Tuning a helical minibinder against a cupin domain

A phenylalanine on a beta strand, with a methionine and two lysines nearby, marks this site on a Cupin type-2 domain-containing protein from Nitrososphaerota. No assay is involved here: every structure and outcome is a computational prediction.

Target sequence: MSGRGESCYTWVNIPMEEIRPDFSRKVVHGENMTFSMIFFKKGARVDLHRHANEQMSHVLSGAVKFITREGKEYTVSQGMLMHFPPNVEHGALALEDSVIIEVFSPPREDWKMGTDHYLRK

Starting binder, 69 residues: SRVQEDLLTMFQNNGGGAGILKAELRYYISQNPDITPRQKRRMKAAIAQAGDEPEDLQRLFERLMEILQ

In silico complex, binder last:
């Protein structure tokens, strides 16, 4: 018996994709969004970048400092959520080993295609 | 058990290094209702004490399985 396209996932069974030694992710792409779990090692850094995708970053464990182009800093820890509207330039620094849910709309096509070069350096 | 299977999956996963594995383990353990509070405390301590080399991670796996008994 098949469903109508719905799926149930457990995070343990979603493949871990290593982007860098200090940054890995598990990703589920839907039709209108990308839903991911991000694993940062303490000290991991994502340089200032932007993308058309609206982003929600919910910290499940640890703490991440988000930085904007204007130099504003936001320390986001367990239970907190950071919102980035489309095309808002931002970067990140893991203050602790961290586990984050990151959701994007529309889906991260660069992640699907492996063209997200700014994360791989 | 499901916890045992999940632990095996996480240790056999080819993604990430030791730090990422430990982060995934800490999160999994903290939110799993099938792991008792005493087991959670013992497992977290084991993760904190473990080294990062493959042989250290193998010993960590064995220790976590012992705690689950």
């Amino acid at each position: 018996m098949s469903g109508r396209g719905e799926s149930c996932y457990t995070w343990v069974n979603i493949p871990m994709e290593e982007i860098r030694p200090d940054f890995s992710r598990k990703v589920v792409h839907g039709e209108n969004m990308t839903f991911s779990m991000i694993f940062f090692k303490k000290g991991a850094r994502v340089d200032l970048h932007r993308h058309a995708n609206e982003q929600m970053s919910h910290v499940l464990s640890g703490a991440v400092k988000f930085i904007t182009r204007e130099g504003k800093e936001y320390t986001v820890s367990q239970g907190m959520l950071m919102h980035f509207p489309p095309n808002v330039e931002h970067g990140a620094l893991a203050l602790e080993d961290s586990v984050i849910i990151e959701v994007f709309s529309p889906p991260r096509e660069d992640w699907k295609m492996g063209t997200d070069h700014y994360l791989r350096k | 058990s499901r916890v045992q299977e999940d632990l095996l999956t996480m240790f056999q996963n080819n993604g990430g290094g030791a730090g990422i594995l430990k982060a995934e383990l800490r999160y999994y353990i903290s939110q799993n209702p099938d792991i008792t509070p005493r087991q959670k405390r013992r497992m977290k301590a084991a993760i904190a004490q473990a080294g990062d080399e493959p042989e250290d991670l193998q010993r960590l796996f064995e220790r976590l399985m012992e705690i689950l008994q």

That phenylalanine is target F39. The binder's second helix lays I20 and E24 against it, while E24 and R26 form salt bridges with target K26 and D97. Binder Y27 rests on target L60 and V99, and binder D6, T9 and Y28 surround target V12. Each design is compared with the reference, the best so far, which is initially the starting binder.

T9V, in the binder's first helix, is predicted to be tolerated, with no real change. Valine swaps threonine's hydroxyl for a methyl and still touches target V12, so the hydroxyl seems dispensable. The reference keeps threonine.

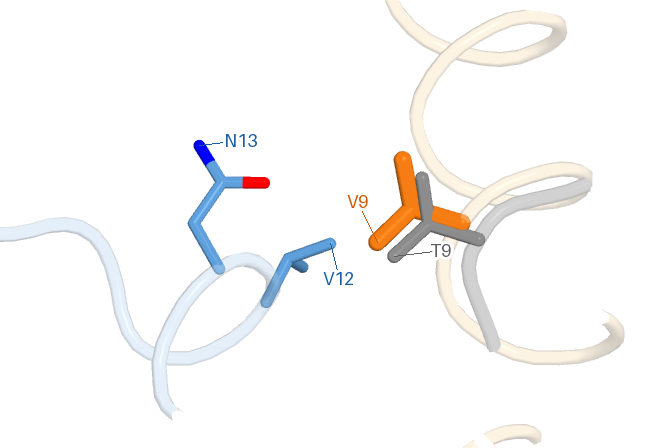
T9V beside target V12 and N13, with the old side chain gray, the new one orange and target residues blue. Here and below, any dashes link polar atoms that lie close in one sampled model; the description keeps to bonds found in a majority of the models.

E24A/Y28F, both in the second helix, is predicted to be damaging. No reliable pose emerges. Alanine cannot pair with target K26, and phenylalanine drops the hydroxyl from the ring beside target V12, but either edit could be responsible.

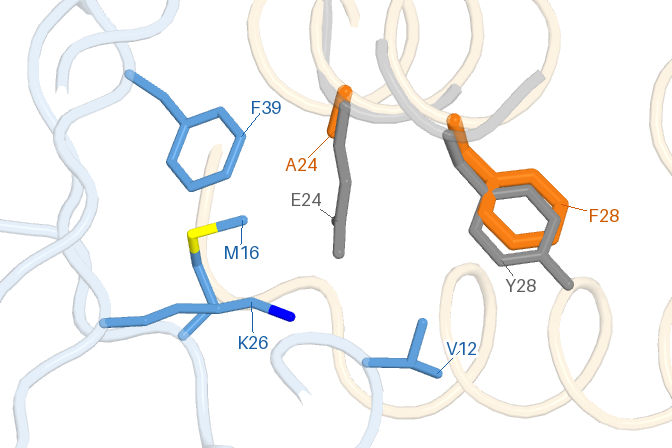
E24A/Y28F with target V12, M16, K26 and F39.

For E24M/Y28M, the prediction is damaging too, again without a dependable pose. Methionines offer flexible hydrophobic bulk, but replace neither the charge facing target K26 nor the ring on target V12.

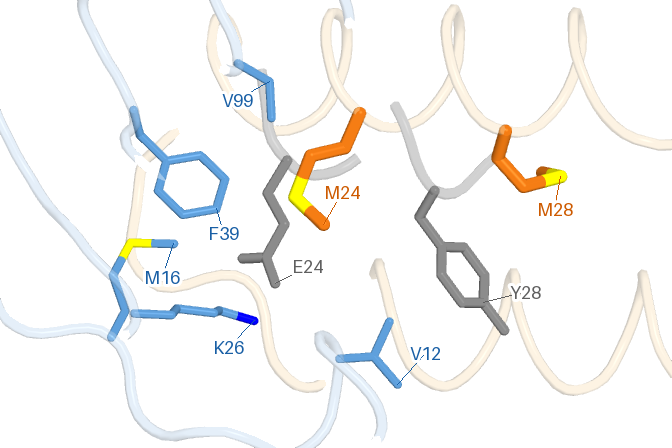
E24M/Y28M among target V12, M16, K26 and F39.

Next comes D6E/E24M, also predicted to be damaging, with the binder's placement uncertain. Y28 stays this time, while the acid on target V12 grows longer. These unplaced designs all lack E24, which suggests it matters, though none changes it alone.

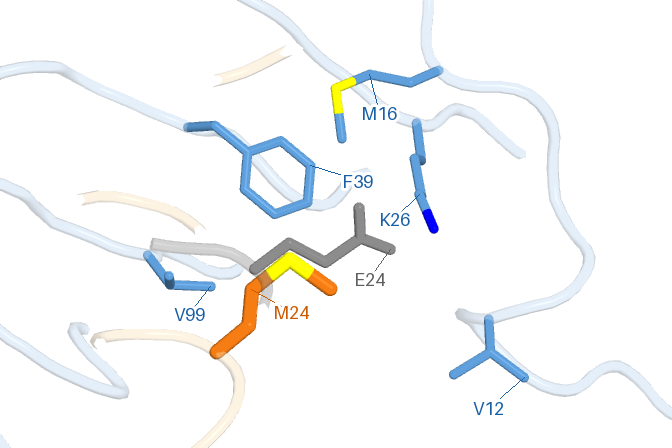
E24M near target V12, M16, K26 and F39.

I20A is predicted to be advantageous. Isoleucine touched target M16, F39 and F40; alanine keeps only M16, and binder E24 now reaches M16 as well. A smaller side chain may let the second helix settle more comfortably. This design becomes the reference.

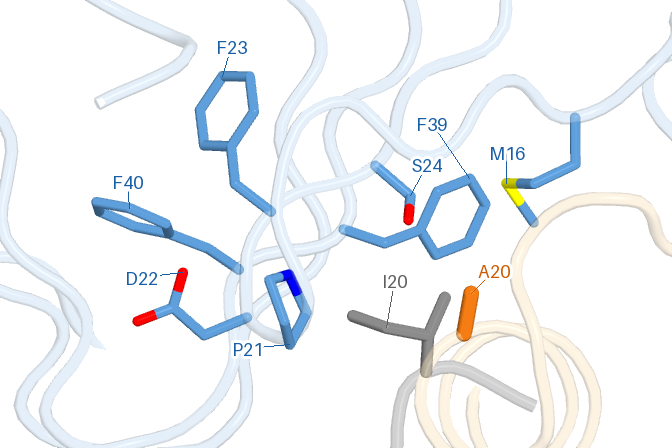
I20A with target M16, S24, F39 and F40.

With M10L/G15Y, the predicted effect is damaging. Leucine sits on target V12 as methionine did, and tyrosine, like the loop glycine before it, only grazes target M16 and E18. The contacts don't explain the drop, though the loop may need glycine's backbone freedom.

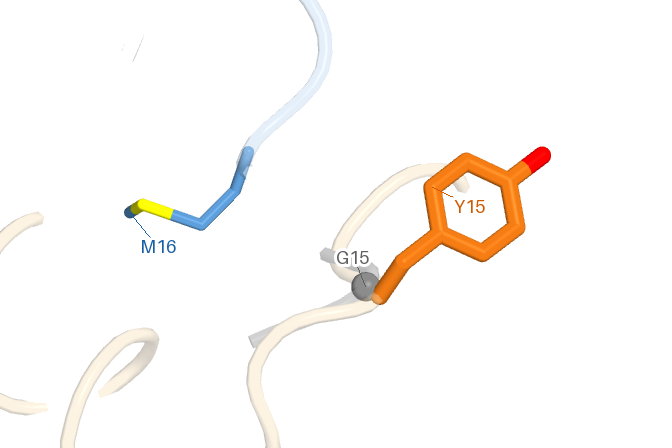
G15Y next to target M16.

G16D/Y28F likewise comes out as damaging in the prediction. Phenylalanine preserves the contact with target V12. Glycine brushed target M16, E18 and S24, whereas aspartate skims only E18. Bringing acids together could be unfavorable, but the missing tyrosine hydroxyl may also contribute.

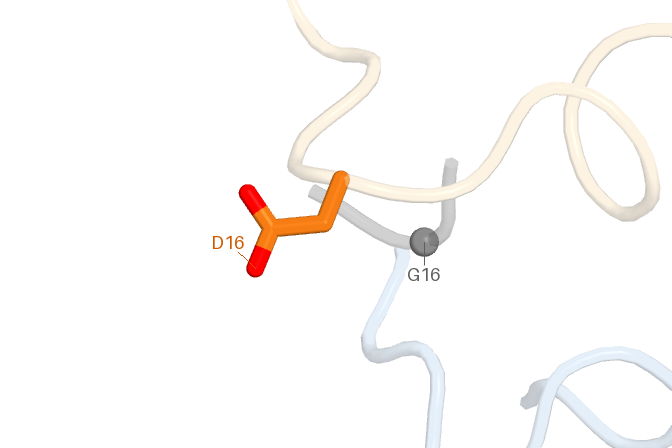
G16D, with the old binder laid onto the new pose and no target residue close enough to draw.

The combination E5R/T9V/A23I is predicted to be advantageous. Alanine 23 touched only target F39; isoleucine extends to K41 and D97, and binder Y27 picks up target S61. Position 5 has no lasting target contact either way, and valine 9 stays on target V12. Since T9V was neutral earlier, fuller packing at 23 is a plausible cause, though it isn't isolated. All three edits enter the reference.

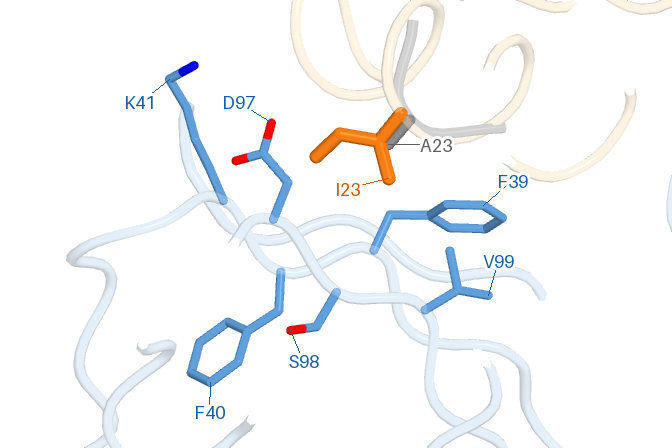
A23I with target F39, K41, D97 and V99.

For V9A/K44L, the predicted result is advantageous. Alanine still touches target V12, while position 44, in the third helix, stays off the interface. Binder N13 now hydrogen bonds to the backbone of target V12, and the backbones of binder N13 and G15 bond to that of target M16. Less bulk at 9 may let the chains approach, though K44L could act through the binder's fold. Both edits are carried forward.

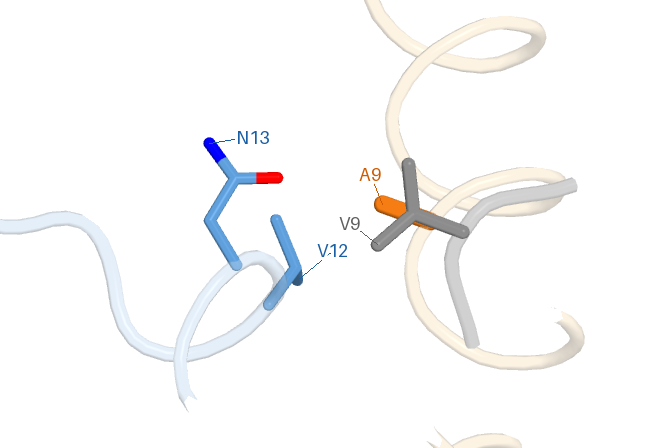
V9A beside target V12 and N13.

A20E is predicted to be severely damaging. Where alanine rested on target M16, glutamate reaches S24, F39 and K41 and hydrogen bonds to the target's F23 backbone. Binder G17 also gains a bond to target E18. These contacts may not repay the cost of crowding a charge into this spot. Isoleucine also trailed alanine, so the position appears to prefer something small.

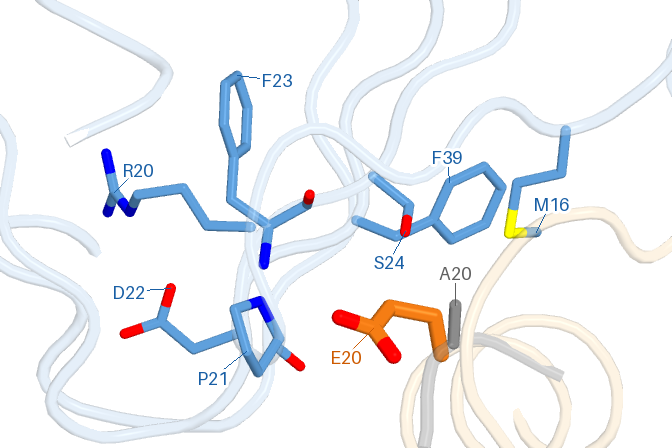
A20E among target M16, F23, S24 and F39.

In the loop, G16P is predicted to be tolerated. Proline presses on target E18, which glycine only brushed. Binder G17 gains a hydrogen bond to E18 and binder N13 meets target I14, but G15 loses its backbone bond to target M16. The trade seems even, and the reference keeps glycine.

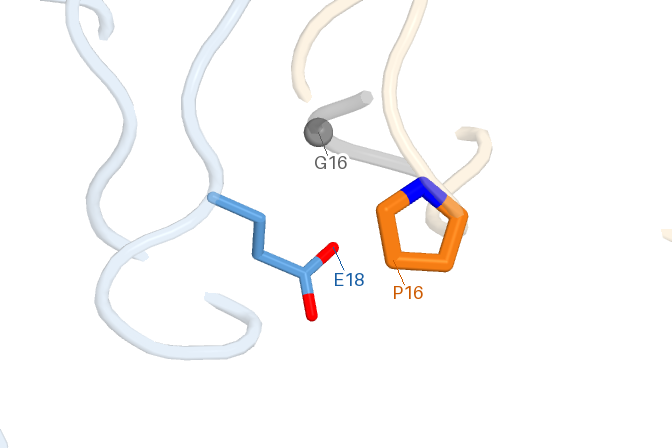
G16P near target E18, with the old binder laid onto the new pose.

I23L makes essentially no predicted difference, so it is tolerated but not adopted. Leucine keeps target F39 and D97 and exchanges K41 for V99, while binder R26 ends up near the like-charged K41. Either branched hydrophobe seems to fill this space.

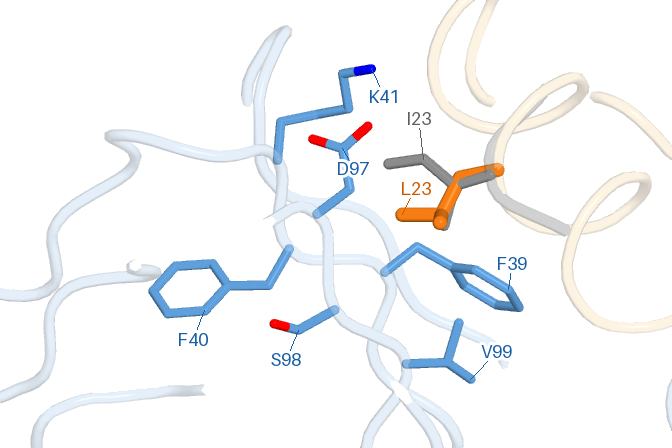
I23L with target F39, K41, D97 and V99.

Together, M10I/E24M/Y28D are predicted to be damaging. Isoleucine stays on target V12, but aspartate hardly reaches it, unlike tyrosine. Methionine 24 keeps target F39 and adds V12, giving up M16 and the K26 salt bridge. New contacts from binder N13 and G17 apparently don't compensate, and no single edit can be blamed.

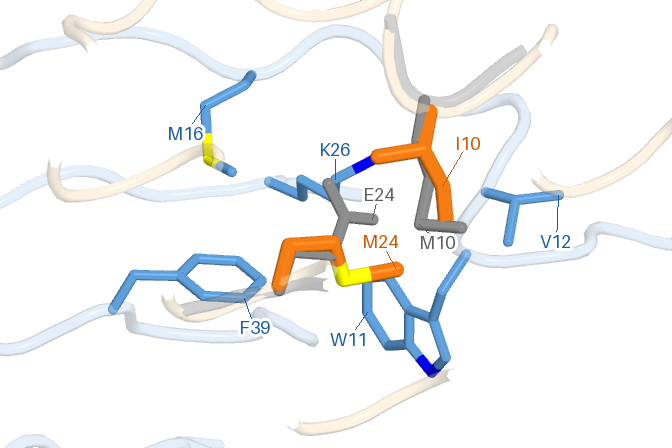
E24M and M10I with target V12, M16, K26 and F39.

E24D, which shortens the acid by one carbon, is predicted to be strongly damaging. Aspartate retains the salt bridge to target K26 and the contacts with M16 and F39, but binder A9 comes off target V12. Perhaps the shorter reach shifts the whole binder, although the contacts explain little of so large a drop. Charge alone appears insufficient.

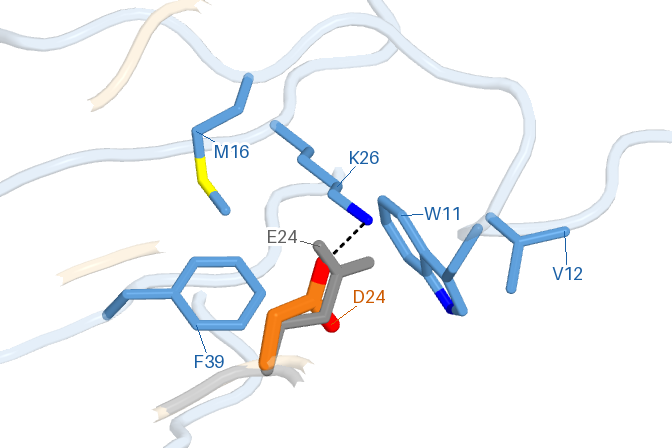
E24D with target V12, M16, K26 and F39.

The prediction for A9H/I23S/R26M is heavily damaging. Serine scarcely meets the target F39 patch that isoleucine covered, and methionine loses arginine's salt bridge to target D97. Histidine keeps touching target V12 and bonds to its backbone, yet the hydrogen bonds from binder N13 and G15 to target V12 and M16 disappear. That fits a preference for little bulk at 9, but any of these edits could contribute.

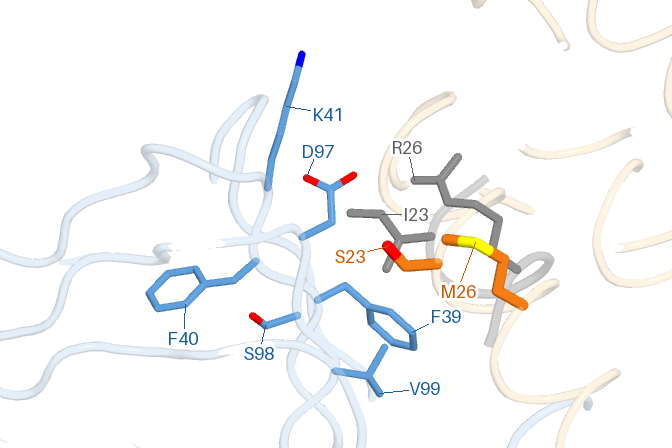
I23S and R26M with target F39, K41, D97 and V99.

E24R is predicted to be very damaging, and no trustworthy pose remains. Glutamate lay on target M16 and F39 and paired with K26. Arginine is bulkier and would present a positive charge to that lysine, so crowding and repulsion are both plausible.

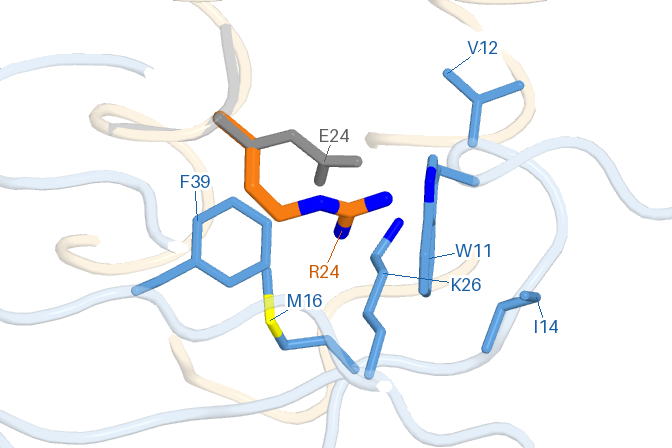
E24R laid onto the earlier design's pose, near target M16, K26 and F39.

The best design overall is the reference reached with V9A/K44L, which carries E5R/T9A/I20A/A23I/K44L relative to the start. It is predicted to be far better than the starting binder, with a confidently modelled interface.

Final sequence: SRVQRDLLAMFQNNGGGAGALKIELRYYISQNPDITPRQKRRMLAAIAQAGDEPEDLQRLFERLMEILQ

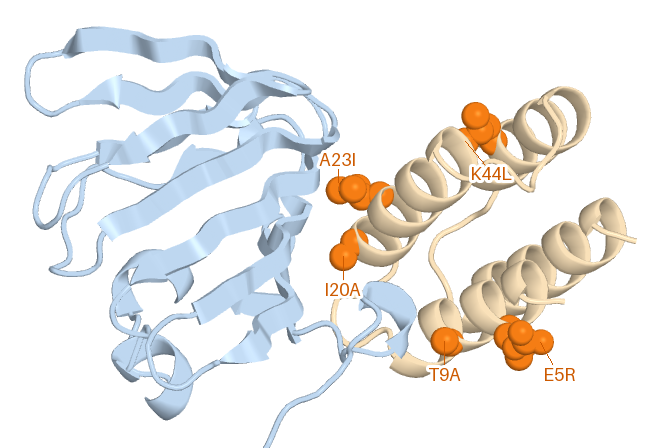
The final complex, target pale blue and binder pale orange, with side chains that differ from the start as orange spheres.

For this target, the predictions favor a glutamate at binder position 24, long enough to lie across target M16 and F39 while pairing with K26. Beside it, they favor alanine at 20 and isoleucine or leucine at 23, over target F39. Binder R26 pairs with target D97, and Y27 covers target L60, S61 and V99, though R26 is never edited alone and Y27 never at all.

Around target V12, the preferred arrangement has binder D6, M10 and Y28 with a small residue at 9, while binder N13 and G15 hydrogen bond to the target's backbone. The predictions argue against shortening or reversing the acid at 24, and against bulk or an acid at 20. Less certainly, because the edits come in groups, avoid an uncharged 24, a small polar 23, histidine at 9, tyrosine at 15 and aspartate at 16 or 28.